The target is a DUF1659 domain-containing protein, or possibly one domain of it, and the binder is a nanobody.

Target sequence: MANSTITASVFVMNLDGGLDEKGEQILLAKSFRNIKPAASYDGLLAVAQQLAPLQKHALLSIERNDTAEITG

Starting nanobody: QVQLQESGGGLVQAGGSLRLSCAASGYTSSIRTLGWYRQAPGKEREFVAAILSSGITQYADSVKGRFTISRDNAKNTVYLQMNSLKPEDTAVYYCAAFTVGRLKKQYWGQGTQVTVSS

Structure prediction before any mutation:
Amino acid sequence: MANSTITASVFVMNLDGGLDEKGEQILLAKSFRNIKPAASYDGLLAVAQQLAPLQKHALLSIERNDTAEITG
Amino acid sequence: QVQLQESGGGLVQAGGSLRLSCAASGYTSSIRTLGWYRQAPGKEREFVAAILSSGITQYADSVKGRFTISRDNAKNTVYLQMNSLKPEDTAVYYCAAFTVGRLKKQYWGQGTQVTVSS
């Protein structure tokens, strides 16, 4: 039977960096590594809500990236 | 593809109010954020307000307390209620959408003129 274990969790705030010379979106990613796998989505949302008005660049999206090891 | 159509602009006296609307169509399920930017003559386009699908709202310092952003998910429409308008709010207001997925892109409407007379 295969198992999985989350080995890394990263919370990312994607900020608006404007457009490059070709007119393509520049995305400024702020990453917060070492997020506990058990961290709640409500908690991560609350963090984003507090940080967004303090940032120069507008917040465009938030995401959480989890890496899992598969063993068996 | 996302298409954005603004409406609600016009001429208003200082101290007055306007409500801007922006209807989104196309691949609207990929839209993560809807917002408003503005550009006055001779100036760079600047951020005004945004609302994320998560409910997070953001406002430029110059409009906090006077402007309120909201969205109607059923109509894929975002609104900007502008109160206590000042002559410095005069600009072309652009609706913007930021999408997710393989192509994380920002899309723009054609703009609607807001003119605040003193």

The site spans a helix, several strands and a loop. Residues are numbered sequentially along each chain, not by an antibody scheme. All structures and binding changes here are computed, not measured. Each variant is compared with the working design, the best so far, and its swaps are discarded unless stated otherwise.

## Variant 1: positions 52 and 98

The nanobody's L52, in CDR2, rests against target L59 and L60, and its F98, in CDR3, against target L27 and L60. What follows from L to V at position 52 together with F to R at position 98?

Prediction: Computed binding goes down, and no reliable pose emerges. Either shortening the leucine or bringing charge among the target's leucines could be responsible.

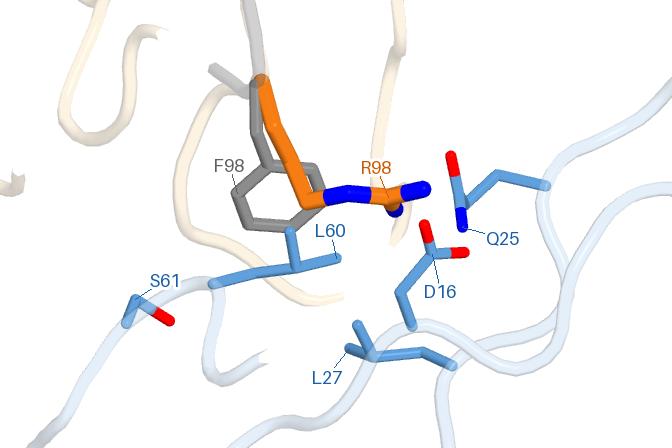
F to R at position 98, overlaid on the earlier pose near target L27 and L60, with the old side chain gray, the new orange and target residues blue. In every panel, a dashed line is a polar contact in that particular model; the text follows the consensus of the predictions, so the two can differ.

## Variant 2: position 104

K104 in CDR3 lies against target L27 and forms a salt bridge with target E63. How does K to V at position 104 fare?

Prediction: It underperforms in silico, leaving the pose uncertain. Valine lacks both lysine's reach and its charge, which probably matter here.

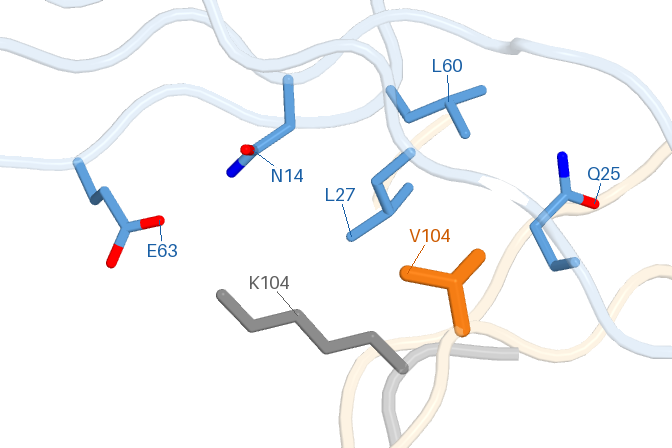
K to V at position 104, near target L27 and E63.

## Variant 3: position 58

Q58 in CDR2 touches target A52 and L59 and hydrogen-bonds to the latter's backbone. What about Q to N at position 58?

Prediction: Computed binding holds about level. The shorter amide keeps the hydrogen bond and touches target A58 and L59, apparently an even trade.

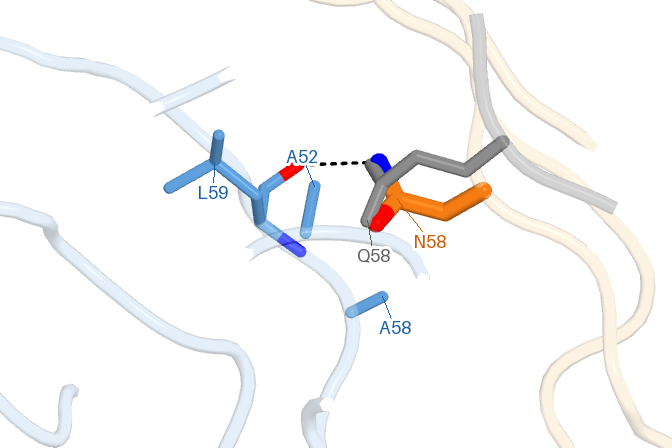
Q to N at position 58, near target A52, A58 and L59.

## Variant 4: position 98

F98 meets target L27 and L60. What does an added hydroxyl do, with F to Y at position 98?

Prediction: Predicted affinity hardly moves. Tyrosine keeps both leucine contacts and adds target S61, suggesting that the shared ring does the work.

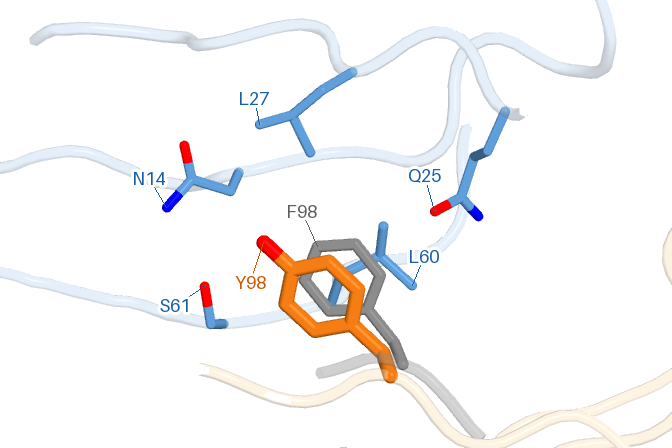
F to Y at position 98, near target L27, L60 and S61.

## Variant 5: positions 32 and 98

R32 in CDR1 touches target S61, while F98 covers target L27 and L60. What happens with R to I at position 32 plus F to K at position 98?

Prediction: The pair is predicted to weaken binding, with no dependable pose. Lysine seems ill suited to the leucine patch, but the two effects cannot be separated.

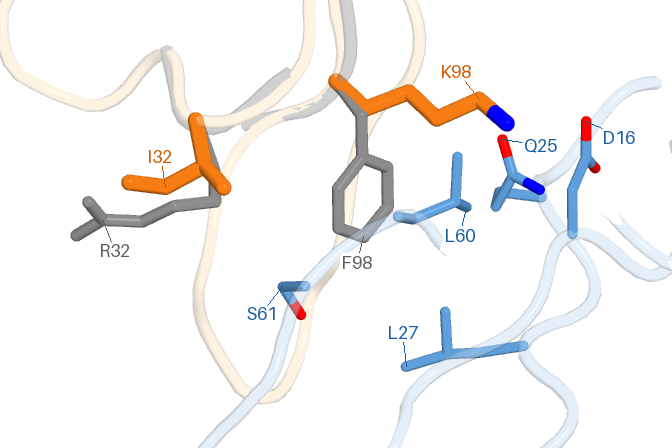
F to K at position 98 and R to I at position 32, overlaid on the earlier pose near target L27, L60 and S61.

## Variant 6: position 98

F98's partners, target L27 and L60, are both nonpolar. How does F to M at position 98 compare?

Prediction: Predicted affinity decreases, and the pose becomes doubtful. Methionine is hydrophobic too, so the ring's broad, rigid face probably matters.

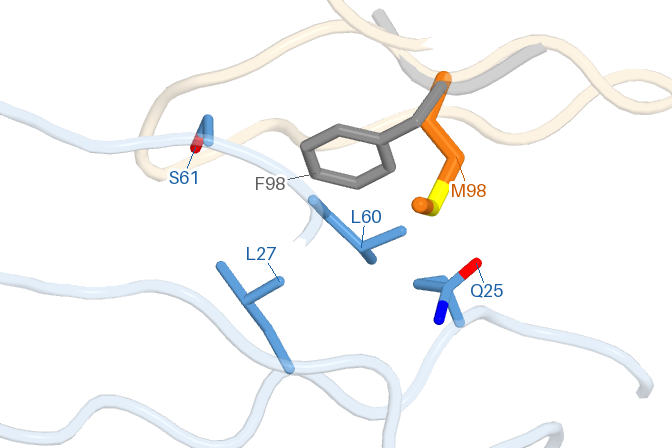
F to M at position 98, overlaid on the earlier pose near target L27 and L60.

## Variant 7: position 52

L52 sits against target L59 and L60. What comes of L to R at position 52?

Prediction: Computed binding goes down, without a trustworthy pose. A long, charged side chain is likely a poor match for these leucines.

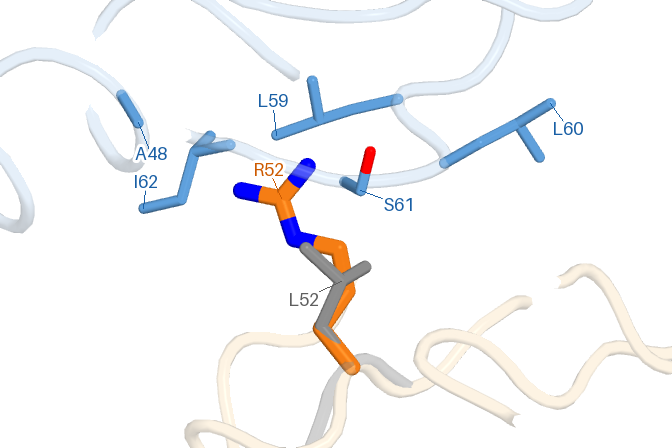
L to R at position 52, overlaid on the earlier pose near target L59 and L60.

## Variant 8: position 98

Consider a negative charge where F98 meets target L27 and L60. What does F to E at position 98 do?

Prediction: The variant underperforms in silico and has no convincing pose. Glutamate removes the ring and is presumably costly to bury against leucines.

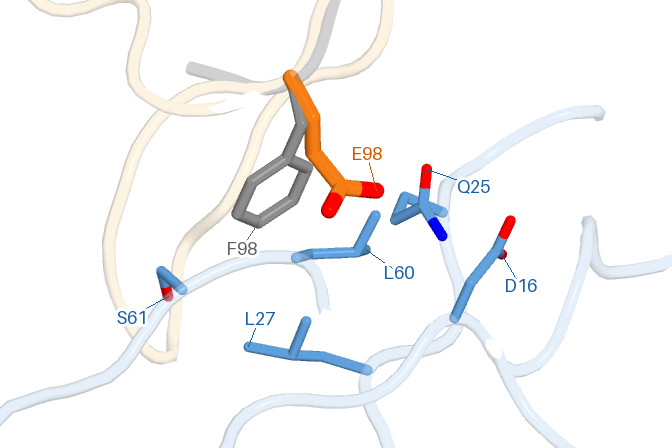
F to E at position 98, overlaid on the earlier pose near target L27 and L60.

## Variant 9: position 32

R32 contacts target S61. What changes with R to H at position 32?

Prediction: Computed binding is essentially unchanged. Histidine keeps that contact and hydrogen-bonds to the backbone of target L60, while the nanobody's Q106 gains a hydrogen bond to target Q25. Extra bonds evidently need not bring a net gain.

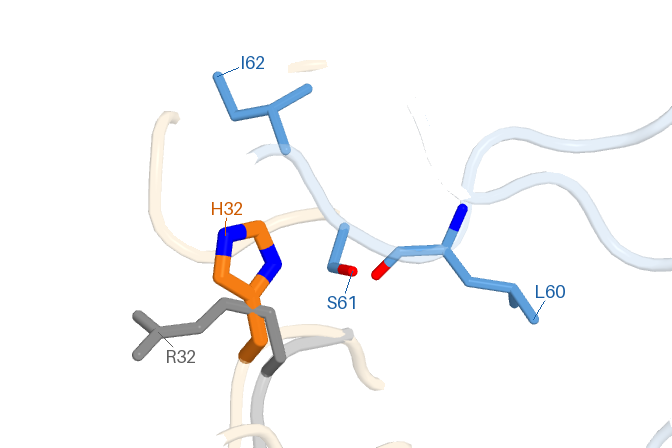
R to H at position 32, near target L60 and S61.

## Variant 10: position 54

S54 in CDR2 only grazes L45 on the target's helix. What is the effect of S to V at position 54?

Prediction: Predicted affinity increases. Valine settles against that leucine, probably burying nonpolar surface that serine left exposed. V54 joins the working design.

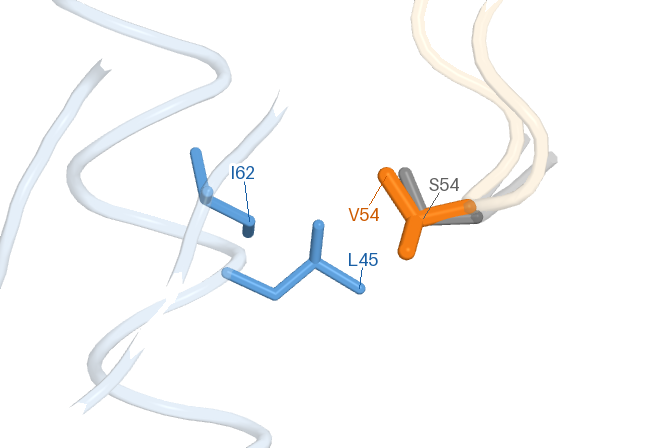
S to V at position 54, near target L45 and I62.

## Variant 11: position 106

Q106 in CDR3 lies against target Q25. How does the interface respond to Q to W at position 106?

Prediction: The swap is predicted to strengthen binding and is kept. Tryptophan touches target D16 and L60 as well as Q25, so its broad ring likely fills space that glutamine could not.

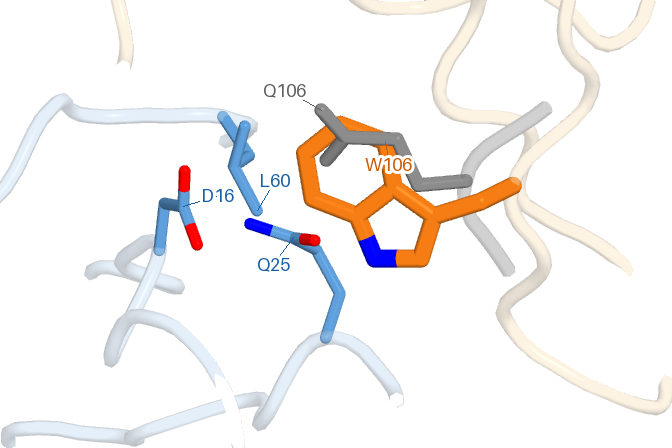
Q to W at position 106, near target D16, Q25 and L60.

## Variant 12: position 58

Q58 now touches target A58 and L59, still bonding to the L59 backbone. What about Q to Y at position 58?

Prediction: Computed binding goes down. Tyrosine contacts target A52, A58 and L59 but loses the hydrogen bond. Its ring may also be too bulky here.

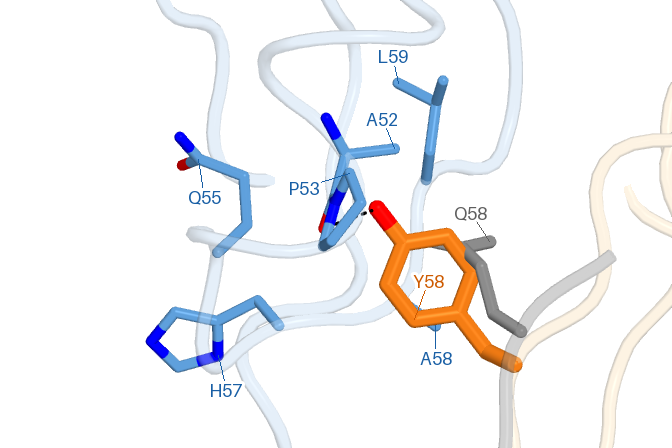
Q to Y at position 58, near target A52, A58 and L59.

## Variant 13: position 58

Start again from Q58, with its target A58 and L59 contacts and backbone bond. What does Q to L at position 58 give?

Prediction: Predicted affinity stays much the same. Leucine touches the same residues as tyrosine and also lacks the bond, which points to size or shape as tyrosine's problem.

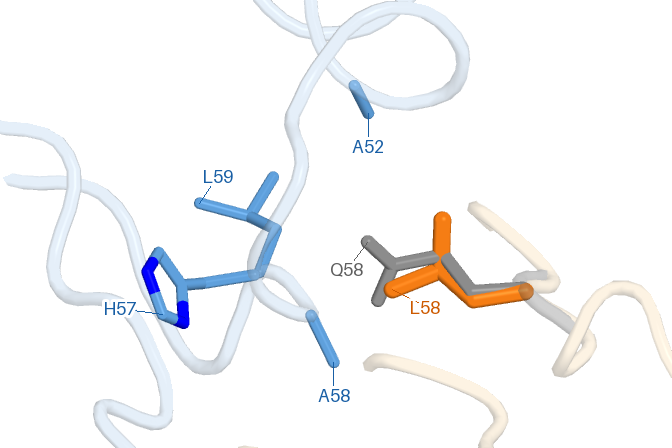
Q to L at position 58, near target A52, A58 and L59.

## Variant 14: position 52

L52 still leans on target L59 and L60. How does L to T at position 52 turn out?

Prediction: Predicted affinity decreases sharply, and no credible pose is found. Threonine is shorter and more polar. Taken with the arginine result, this suggests a need for leucine's nonpolar fit.

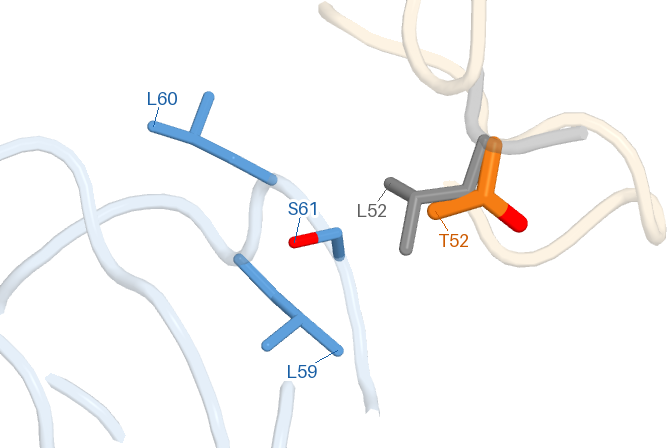
L to T at position 52, overlaid on the earlier pose near target L59 and L60.

## Variant 15: position 33

T33 in CDR1 touches target L60 and hydrogen-bonds to its backbone. What does removing a methyl do, with T to S at position 33?

Prediction: The variant outperforms in silico, and S33 is carried forward. Serine still touches target L60 but shows no hydrogen bond, so the contacts do not explain the gain.

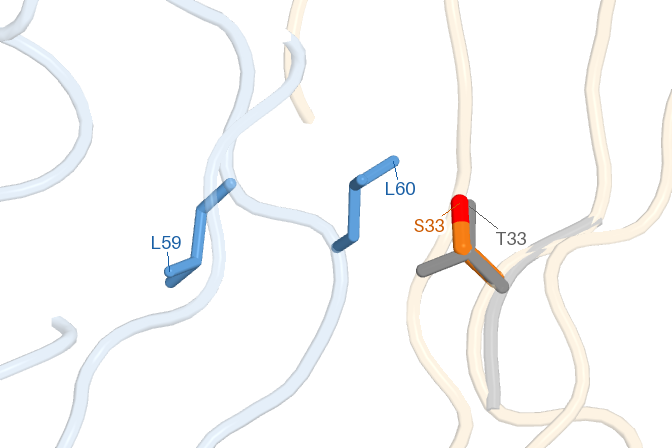
T to S at position 33, near target L59 and L60.

## Variant 16: positions 32 and 106

R32 touches target S61, and W106 now spans target D16, Q25, I26, L27 and L60. What follows from R to K at position 32 with W to M at position 106?

Prediction: Together they are predicted to weaken binding. Lysine keeps target S61, but methionine retains only Q25 and L60. The nanobody's framework E44 and R45 lose target L19, and R45 its hydrogen bond to target Q25, although its I56 gains target L45. Losing tryptophan's coverage is a plausible cause, but neither swap is tested alone.

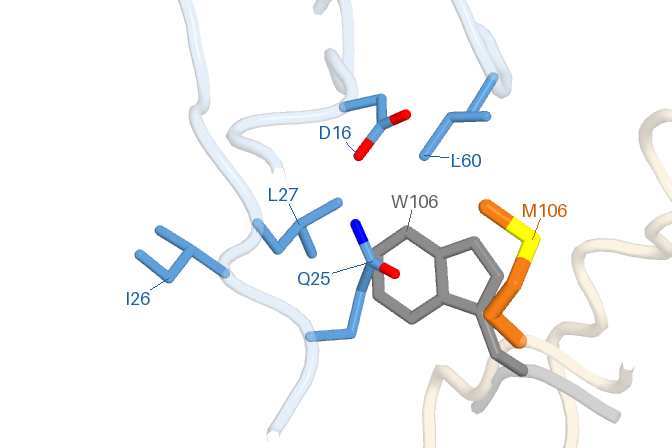
W to M at position 106, near target D16, Q25, I26, L27 and L60.

## Variant 17: position 100

V100 in CDR3 just brushes target S61. What does V to I at position 100 do?

Prediction: Computed binding shows no real change. Isoleucine makes no lasting target contact, so this position probably contributes little.

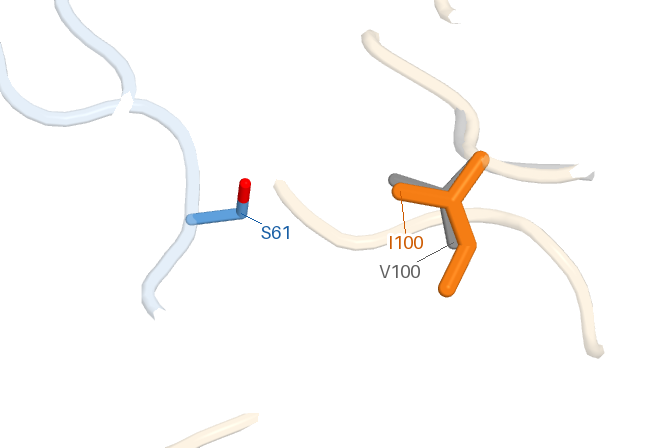
V to I at position 100, near target S61.

## Variant 18: positions 53 and 58

S53 in CDR2 has no persistent target contact, and Q58 touches target A58 and L59. What happens with S to T at position 53 and Q to V at position 58?

Prediction: Computed binding goes up, and both swaps are kept. Threonine stays clear of the target, while valine keeps glutamine's contacts. Elsewhere, S33 hydrogen-bonds to the backbone of target L60, L52 reaches target S61, and I56 meets target L45. CDR2 may be better seated, but neither swap can be credited alone.

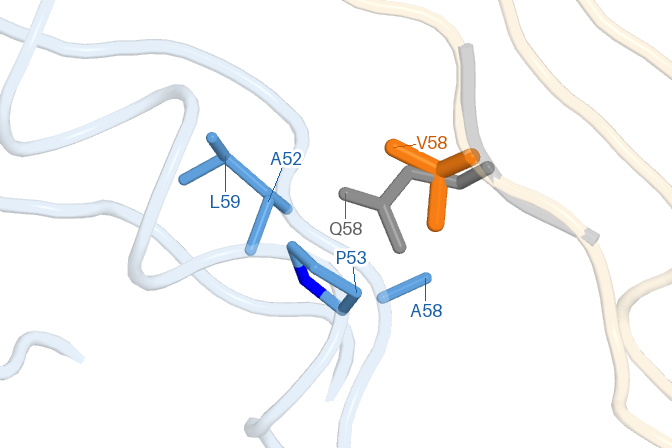
Q to V at position 58, near target A58 and L59.

## What the target wants

The best design is variant 18, carrying S33, T53, V54, V58 and W106. Its modelled interface is confident, and its predicted binding is far stronger than the starting nanobody's.

Final sequence: QVQLQESGGGLVQAGGSLRLSCAASGYTSSIRSLGWYRQAPGKEREFVAAILTVGITVYADSVKGRFTISRDNAKNTVYLQMNSLKPEDTAVYYCAAFTVGRLKKWYWGQGTQVTVSS

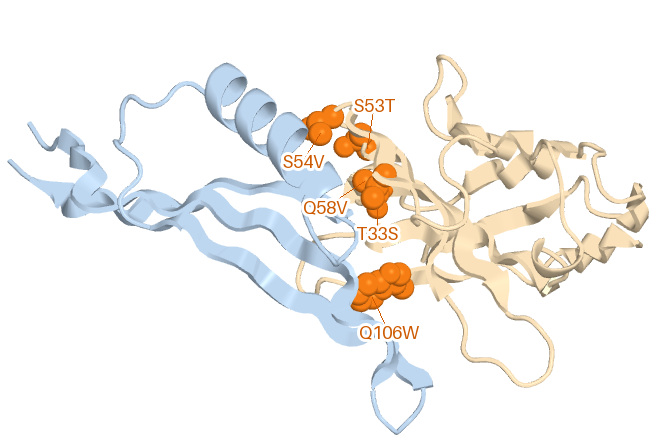
The final complex, with the target pale blue, the nanobody pale orange and side chains that differ from the start as orange spheres.

The predictions favor nonpolar cover for the target's leucines: leucine at nanobody position 52 against L59 and L60, phenylalanine or tyrosine at 98 against L27 and L60, tryptophan at 106 across the strands, and valine at 54 against L45. They also favor lysine at 104, paired with target E63, and serine over threonine at 33. The nanobody's I56 on the helix and Y37, bonded to target D16, support the interface but are never varied.

Position 58 accepts modest side chains, polar or not, with valine tested only alongside T53. Histidine at 32 and isoleucine at 100 make little difference. The predictions argue against arginine or threonine at 52, losing the ring at 98, valine at 104 and tyrosine at 58.